# Nanobody variants against the thiamine biosynthesis protein ThiS

The target is the thiamine biosynthesis protein ThiS from Polyangiaceae.

Target sequence: MVVIELYGVARLRAGHDHVEVEASSLGEAIQALGARCPALSPHVVEGPRLSPSYLVAVNGRHLTADPDTPLAEGDVVVLLSADAGG

Starting nanobody (VHH), numbered sequentially along the chain: EVQLVESGGGLVQPGGSLRLSCTTSTSISNIDRVGWYRQAPGKQRELVASILSSGSTYYADSMKGRFTISRDNARNTVFLEMNNLTTEDTAVYYCNALILRGDELLGMYWGQGTQVTVSS

Computed backbone of the complex, before any changes:
């Protein structure tokens, strides 16, 4: 299982702080998130892709939006807005 | 800008307990998320537990019932209480802090880690 942590607008739309999904890539995780939480489409997610203003930190590492990013069992994906500037 | 210092690691026997501390250089009430992670040799870093500014907590499945995350605002510290330790818990333990505005990342900070070694 991969854990997706949600904040702000994404948390409000999903109704959850965390969502657990089966996935081996970011694209699979995002698609599963959208299926579990339809209210996230299209503002936050669309299919296997994040909306342009969103990205993730995987296990507190580099920020990415690349759906081909590999994920492993127990990974934590923090869903964040990229519009902060900075 | 925010500094995190982990402490409380060490050598402990199987079945033993440790309490890790993560002390922050800013008021912990200004930090939206603190997570404890661990990394064993040759393995990827993994979440152990996290706590939000609201007090809401999350635990990785393998840690449930053995580990407890808590916060002490007066000490600017997040604790990880670890019980029933096994050799598989041997790792460097890191704390991580997120400062957000809504879901917008304002800052992400890591401590340097504290070693936990479980060995007979």
């Amino acid at each position: 299982m991969v854990v997706i942590e949600l904040y702000g607008v994404a948390r409000l739309r999903a109704g959850h702080d965390h969502v657990e999904v089966e996935a081996s890539s970011l694209g699979e995780a995002i698609q599963a998130l959208g299926a579990r939480c339809p209210a996230l489409s299209p503002h936050v997610v669309e299919g296997p892709r994040l909306s342009p203003s969103y990205l993730v930190a995987v296990n507190g590492r580099h920020l990415t939006a690349d759906p081909d990013t590999p994920l492993a069992e127990g990974d934590v994906v923090v869903l964040l807005s990229a519009d902060a500037g900075g | 800008e925010v500094q995190l210092v982990e402490s409380g690691g060490g050598l402990v026997q199987p079945g033993g307990s440790l309490r890790l501390s993560c002390t922050t250089s800013t008021s912990i009430s200004n930090i939206d998320r603190v997570g404890w992670y661990r990394q064993a040799p040759g393995k990827q870093r993994e979440l152990v537990a996290s706590i939000l500014s609201s007090g809401s907590t999350y635990y990785a499945d393998s840690m449930k019932g053995r580990f407890t995350i808590s916060r002490d605002n007066a000490r600017n510290t997040v604790f990880l209480e670890m019980n029933n330790l096994t050799t598989e818990d041997t790792a460097v333990y890191y704390c991580n802090a997120l400062i957000l505005r809504g879901d917008e990342l304002l800052g992400m900070y890591w401590g340097q880690g504290t070693q936990v070694t479980v060995s007979s």

All structures, and the effect of each sequence change on binding, are inferred from computational predictions rather than measured.

## CDR2 and CDR3 around target Arg11 and Tyr54

The first variant introduces S53D in CDR2, where the binder's Ser53 has no stable contact with the target. The change is predicted to improve binding. Asp53 forms a salt bridge with Arg11 on a target helix, and the binder's Leu98 comes to rest against target Val78. The likely benefit is that an idle position now supplies a complementary charge. This variant becomes the baseline, the best design so far, on which further changes are made.

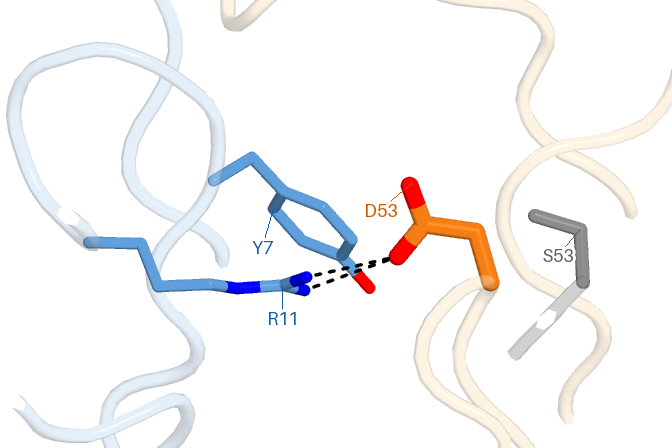
The S53D site, with the old side chain in gray, the new one in orange and target Tyr7 and Arg11 in blue. Only one of the repeated predictions is pictured each time, with dashes for its possible hydrogen bonds; the discussion ignores those that don't recur across predictions.

The next variant combines D53G, S54N and S56P in CDR2 with E104D in CDR3. In the baseline, Asp53 pairs with target Arg11, Ser54 and Ser56 hydrogen-bond to target Asp17, and Glu104 lies against target Asp83. Predicted binding is severely impaired, and the model finds no reliable arrangement of the complex. Glycine cannot keep the salt bridge, and proline lacks a hydroxyl and restricts the backbone, but the damage cannot be assigned to any one change. The baseline is kept.

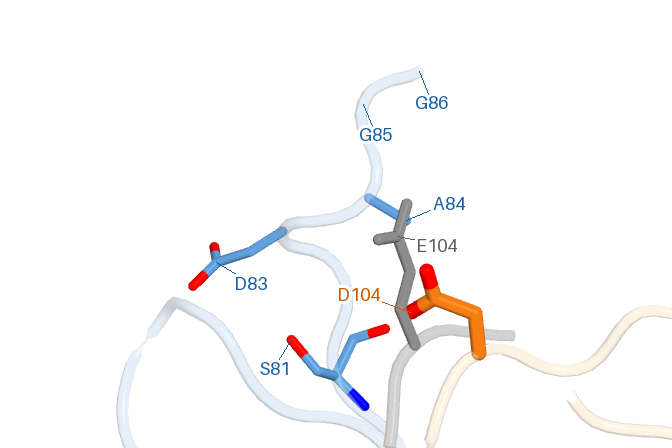
Close-up of E104D with target Ser81, Asp83, Ala84, Gly85 and Gly86.

D103M alters a CDR3 aspartate that touches target Tyr7, Gly8 and Tyr54, hydrogen-bonds to Tyr54 and shares a backbone hydrogen bond with target Ser81. This change is predicted to improve binding greatly. Met103 preserves the backbone bond and nestles among target Ala10, Tyr54, Leu79, Leu80 and Ser81. Elsewhere, the binder's Asp32 meets target Tyr7, while its Leu52 leaves Tyr7 and its Arg33 leaves target Val78. Filling this largely nonpolar site with a flexible hydrophobic side chain probably outweighs the lost hydrogen bond to Tyr54. Met103 joins Asp53 in the baseline.

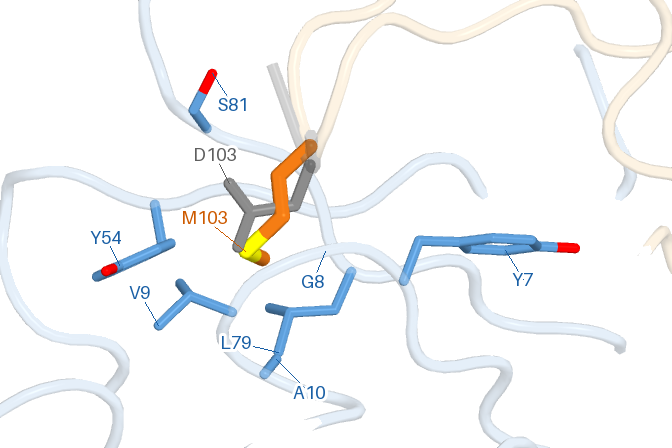
Close-up of D103M with target Tyr7, Gly8, Val9, Ala10, Tyr54, Leu79 and Ser81.

## Contacts with target Gly60, Asp83 and Tyr7

M108I replaces a CDR3 methionine that rests on Gly60 in a target loop. Predicted binding is essentially unchanged. Ile108 covers the same glycine, and the binder's Leu98 gains a contact with target Tyr7 as Arg33 loses one. Either nonpolar side chain appears adequate for this patch, and Met108 stays.

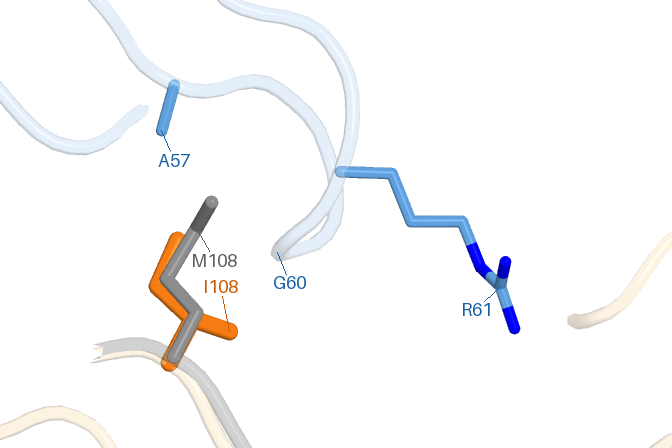
Close-up of M108I with target Ala57, Gly60 and Arg61.

E104R reverses the charge of a CDR3 residue that, in this baseline, only grazes target Ser81 and Asp83. The change is predicted to make little difference to binding. Arg104 does lie against Asp83 and forms a salt bridge with it. A charge pair on the target's probably mobile tail may gain little over contact with water, and the change is not carried forward.

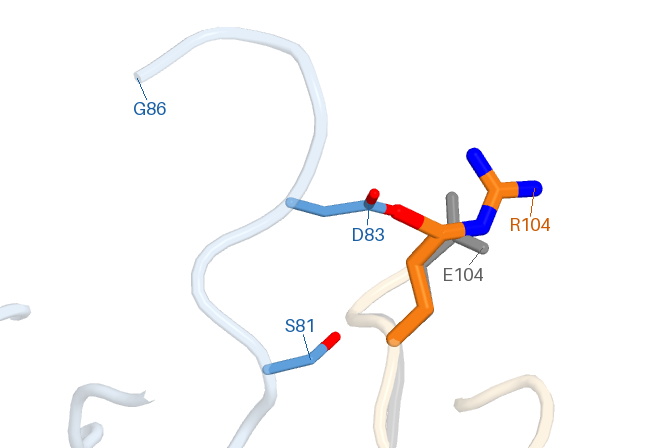
Close-up of E104R with target Ser81, Asp83 and Gly86.

In CDR1, D32M replaces an aspartate that leans on target Tyr7. The prediction shows no appreciable effect on binding. Met32 touches the same tyrosine and finds no further partner, which suggests that this position offers little extra nonpolar surface to bury. The baseline retains Asp32.

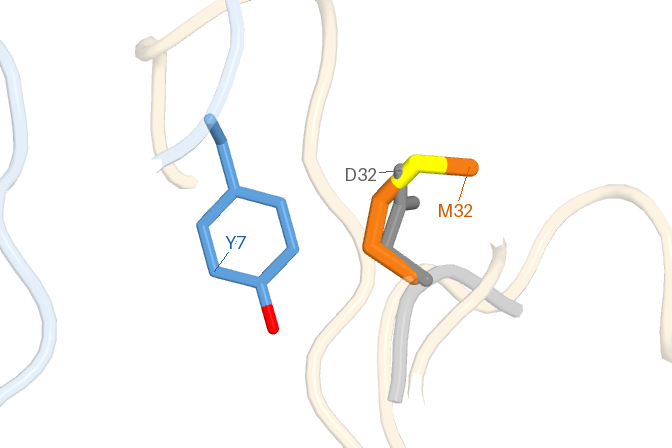
Close-up of D32M with target Tyr7.

## CDR2 and CDR3 along the target's strands

Y58V changes a CDR2 tyrosine that lies across target Val3, Glu5 and His18 and hydrogen-bonds to Glu5. This is predicted to impair binding. Val58 still reaches Val3 and His18 but loses Glu5. The binder's Ser50 picks up a hydrogen bond to Glu5, and Leu52 replaces Asp32 against target Tyr7. These adjustments apparently cannot make up for a broad ring that offers both packing and a polar group, so Tyr58 remains.

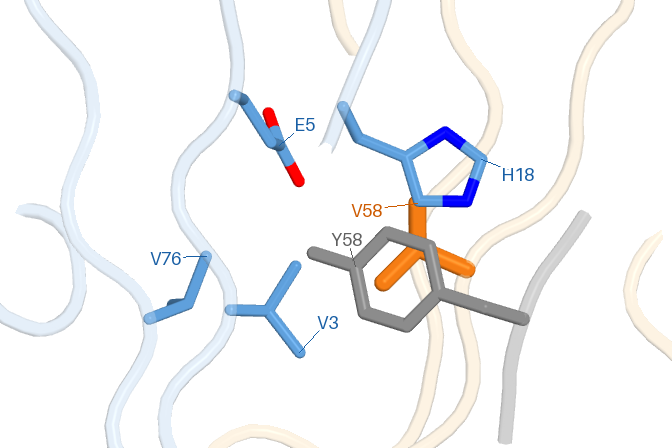
Close-up of Y58V with target Val3, Glu5, His18 and Val76.

M103K acts on the CDR3 methionine seated among target Ala10, Tyr54, Leu79, Leu80 and Ser81. A large impairment of binding is predicted, and the nanobody can no longer be placed with confidence. Lysine resembles methionine in length and flexibility, so the likely problem is the cost of taking its charged tip out of water and into a mostly nonpolar site. Met103 is retained.

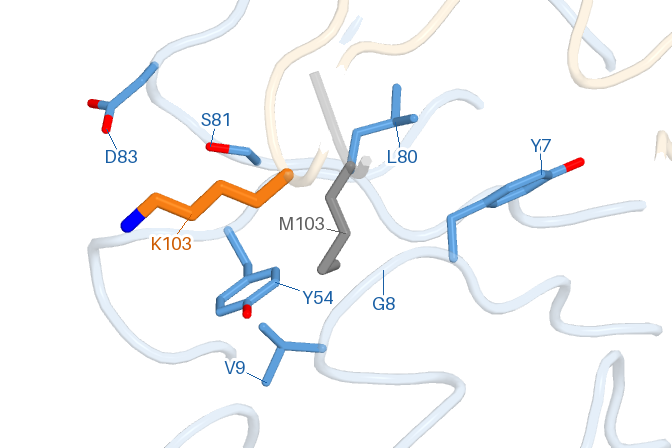
Close-up of M103K with target Tyr7, Gly8, Val9, Tyr54, Leu80, Ser81 and Asp83.

Nearby in CDR3, L100N replaces a leucine in contact with target Tyr7 and Leu80. The change is predicted to impair binding severely and yields no dependable model of the complex. Asparagine is similar in size, but its amide needs hydrogen-bond partners and probably suits this aromatic and aliphatic surface poorly. The baseline keeps Leu100.

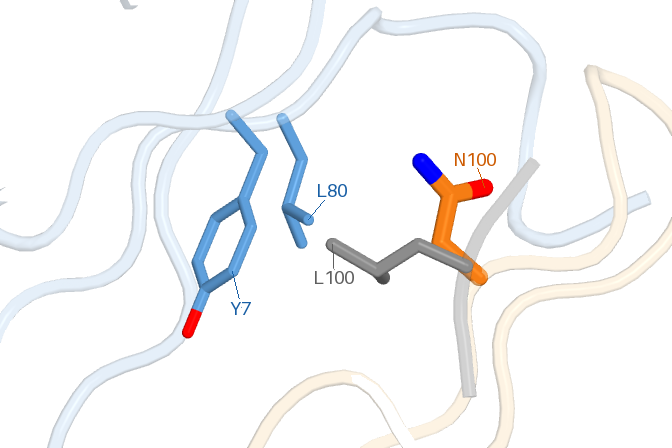
Close-up of L100N, with the variant laid onto the baseline's pose, showing target Tyr7 and Leu80.

## The CDR loops around target Asp17 and His18

The next variant carries D32N, S54T, L98M and E104Q. Beforehand, the binder's Asp32 touches target Tyr7, Ser54 hydrogen-bonds to target Asp17, Leu98 sits on target Val78, and Glu104 skims target Ser81 and Asp83. Together the changes are predicted to improve binding.

Asn32 and Met98 keep their predecessors' partners, Thr54 adds packing to its hydrogen bond with Asp17, and Gln104 only brushes the target's tail. The binder's framework Tyr37 also gains a hydrogen bond to target Asn59, and Leu52 reaches target His18. A closer fit may contribute, as may the removal of negative charge facing an acidic target, but no single change can be credited. All four enter the baseline.

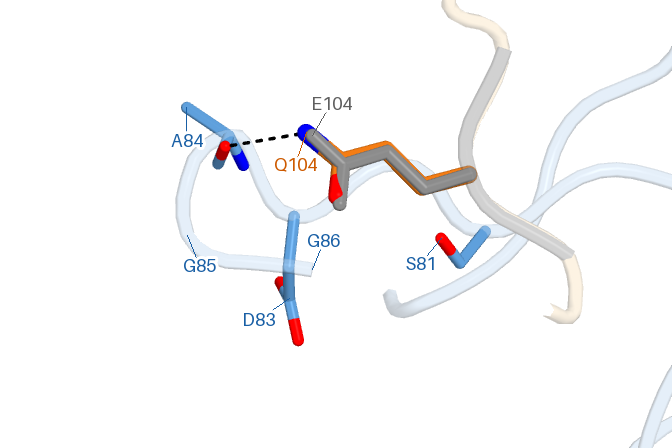
Close-up of E104Q with target Ser81, Asp83, Ala84, Gly85 and Gly86.

L52R replaces the CDR2 leucine that now fits against target Glu5, Asp17 and His18. The variant is predicted to impair binding. Arg52 forms a salt bridge with Asp17, hydrogen-bonds to the target backbone at Leu6 and Asp17, and touches target Tyr7, but it no longer packs against Glu5 or His18. Despite some gains elsewhere, the binder also loses the links from Asp53 to target Arg11, Tyr37 to target Asn59 (the hydrogen bond) and Asn32 to Tyr7. The long side chain seems to win its contacts at its neighbors' expense, and Leu52 stays.

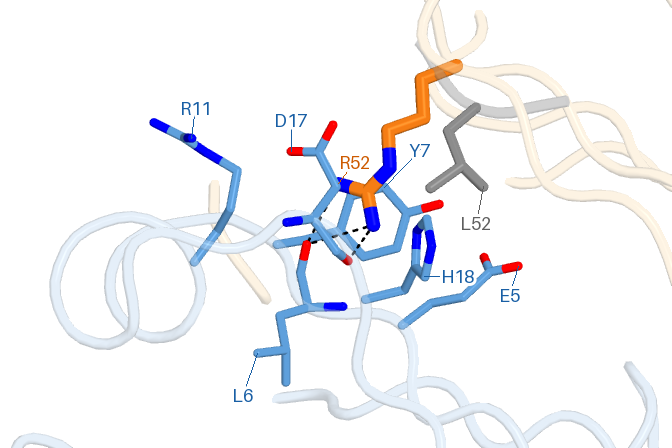
Close-up of L52R with target Glu5, Leu6, Tyr7, Arg11, Asp17 and His18.

L52N puts a small polar residue in place of the same leucine, again starting from its contacts with target Glu5, Asp17 and His18. Here too, predicted binding is impaired. Asn52 hydrogen-bonds to Asp17 but gives up the leucine's packing. The binder's Ser50 gains a hydrogen bond to Glu5, while Ser56 loses its bond to Asp17 and Tyr37 its bond to target Asn59. Both replacements suggest that compact nonpolar packing serves position 52 better than another polar partner for Asp17. The baseline is unchanged.

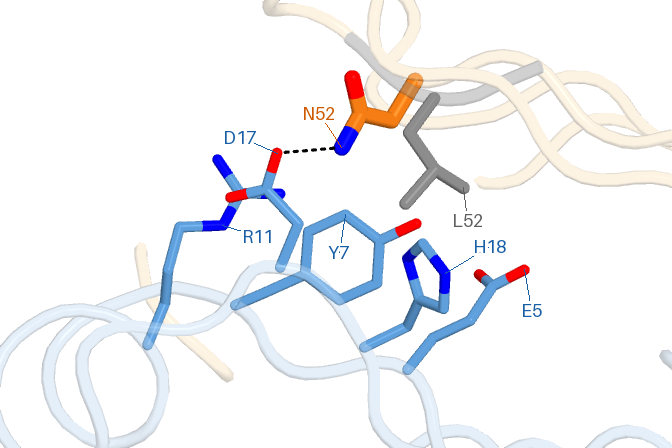
Close-up of L52N with target Glu5, Tyr7, Arg11, Asp17 and His18.

Y58S removes the CDR2 ring that covers target Val3, Glu5 and His18 and hydrogen-bonds to Glu5. The predicted result is a large impairment of binding. Ser58 makes only glancing contact with target Val3, His18 and Glu20. The binder's Met98 reaches target Leu80, but Leu52 leaves His18, Leu105 leaves target Leu63, and Tyr37 loses its hydrogen bond. Serine costs more than valine did against the earlier baseline, consistent with a need for bulk here. Tyr58 is kept.

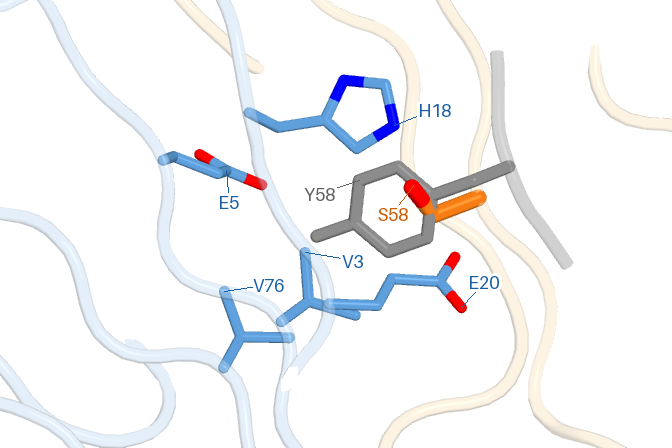
Close-up of Y58S with target Val3, Glu5, His18, Glu20 and Val76.

## Contacts with target Glu5, Leu80 and the Gly60 loop

R33L changes a CDR1 arginine that lies against target Glu5 and Tyr7 and forms a salt bridge with Glu5. It is predicted to impair binding greatly, leaving the nanobody's position uncertain. Leucine cannot balance the glutamate's charge, which may then be covered without an adequate partner. Arg33 remains in the baseline.

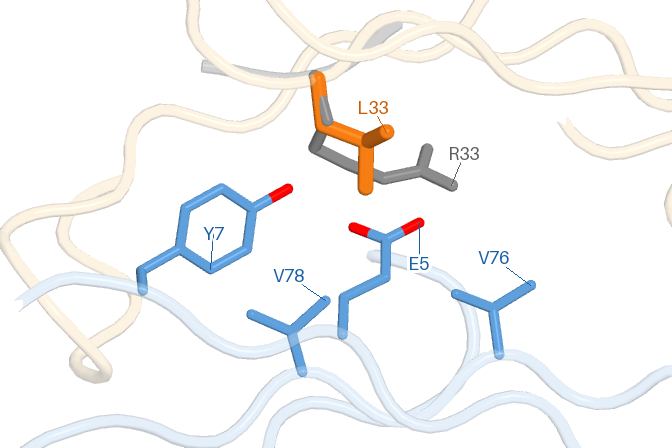
Close-up of R33L, with the variant laid onto the baseline's pose, showing target Glu5, Tyr7, Val76 and Val78.

M108I is made again, now in a baseline where the binder's Met108 touches target Gly60, Arg61 and Leu63. Predicted binding stays about level. Ile108 keeps only the Gly60 contact, implying that the methionine's additional reach contributes little. The change is not adopted.

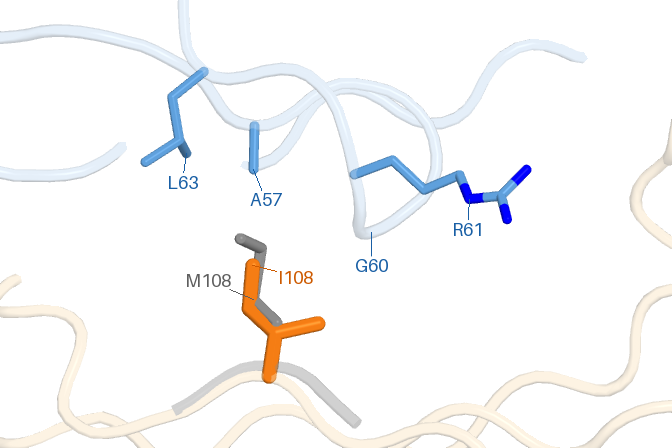
Close-up of M108I with target Ala57, Gly60, Arg61 and Leu63.

Another variant combines S56V, Y58S, M103Q and M108F. In the baseline, Ser56 hydrogen-bonds to target Asp17, Tyr58 spans target Val3, Glu5 and His18, Met103 fills the site beside target Tyr54, and Met108 lies along the target's Gly60 loop. The set is predicted to impair binding severely, and no credible complex emerges. Y58S alone already causes a large predicted loss. Removing the hydroxyl at 56 and placing an amide at 103 may add to it, but these effects and that of Phe108 cannot be separated. The baseline stands.

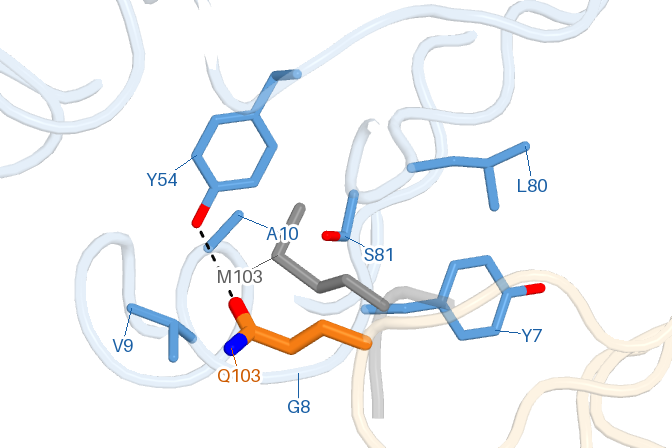
Close-up of M103Q with target Tyr7, Gly8, Val9, Ala10, Tyr54, Leu80 and Ser81.

Y58H, M98F, M103D and M108I are then made together. The binder's Tyr58 starts on target Val3, Glu5 and His18, Met98 on Val78, Met103 in the Tyr54 site and Met108 on the Gly60 loop. Predicted binding is greatly impaired.

His58 preserves the tyrosine's contacts and adds target Val76, Phe98 spreads onto target Ala57, Gly60 and Leu80, and Ile108 makes only faint contact. Asp103 hydrogen-bonds to target Tyr54 but gives up the packing against Ala10, Leu79 and Leu80. Because it reverses a change that was strongly favorable alone, M103D is the likeliest contributor, although the others may share responsibility. None is carried forward.

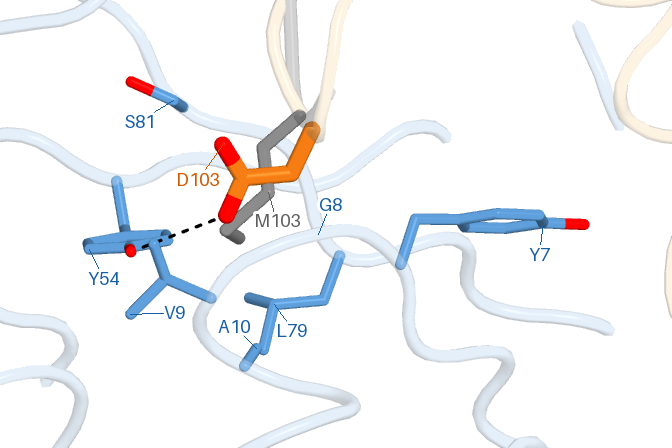
Close-up of M103D with target Tyr7, Gly8, Val9, Ala10, Tyr54, Leu79 and Ser81.

A further variant contains D53E, L100V, Q104L and M108R. These replace the aspartate paired with target Arg11, the leucine on target Tyr7 and Leu80, the glutamine beside the target's tail and the methionine on its Gly60 loop. The combination is predicted to impair binding greatly.

Glu53 keeps the salt bridge, Val100 keeps both partners, and Leu104 remains marginal. Arg108 trades packing for hydrogen bonds to the backbone of target Gly60 and Arg61. The binder's Gly102 gains a backbone bond to target Gly8, while contacts from Tyr37, Leu52 and Thr54 are lost. A looser fit at 100 or a positive charge near Arg61 could matter, but the contacts do not clearly explain so large a loss. The baseline is retained.

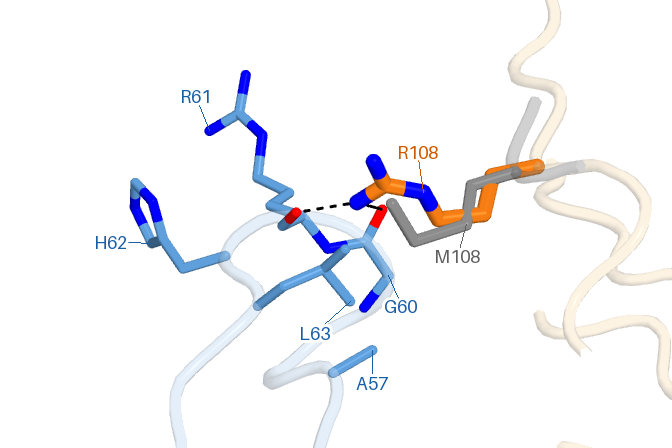
Close-up of M108R with target Ala57, Gly60, Arg61, His62 and Leu63.

## The resulting interface

The best design carries D32N, S53D, S54T, L98M, D103M and E104Q. Its interface is modelled with confidence, and its predicted binding is greatly improved over the starting nanobody.

Final sequence: EVQLVESGGGLVQPGGSLRLSCTTSTSISNINRVGWYRQAPGKQRELVASILDTGSTYYADSMKGRFTISRDNARNTVFLEMNNLTTEDTAVYYCNAMILRGMQLLGMYWGQGTQVTVSS

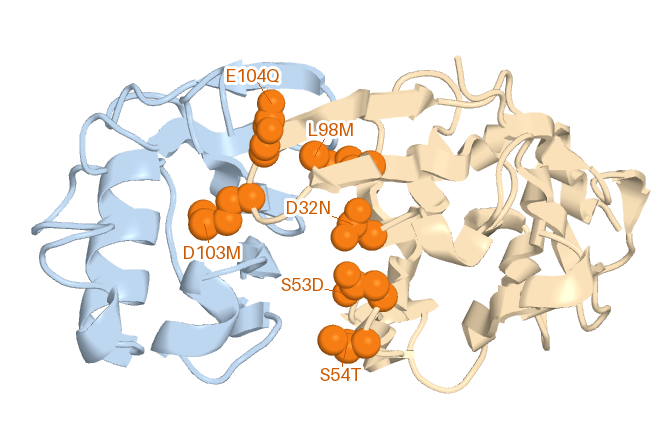
The whole final complex, with the target in pale blue, the binder in pale orange and the side chains that differ from the start as orange spheres.

The predictions favor a binder that brings nonpolar CDR3 side chains to the target's hydrophobic surface: methionine at 103 among Ala10, Tyr54, Leu79 and Leu80, with a backbone hydrogen bond to Ser81, and leucine at 100 against Tyr7 and Leu80. They also favor complementary charges, with binder Arg33 facing target Glu5 and binder Asp53 facing target Arg11. In CDR2, a large ring at 58 and a leucine at 52 suit the patch around target Glu5 and His18. Hydroxyls at 54 and 56 engage target Asp17, although neither position is varied alone.

Binder positions 32, 104 and 108 appear more tolerant, and a salt bridge to the target's tail brings no predicted advantage. The predictions argue against a charge at 103, a polar residue at 100 or 52, a small side chain at 58, and loss of the positive charge at 33.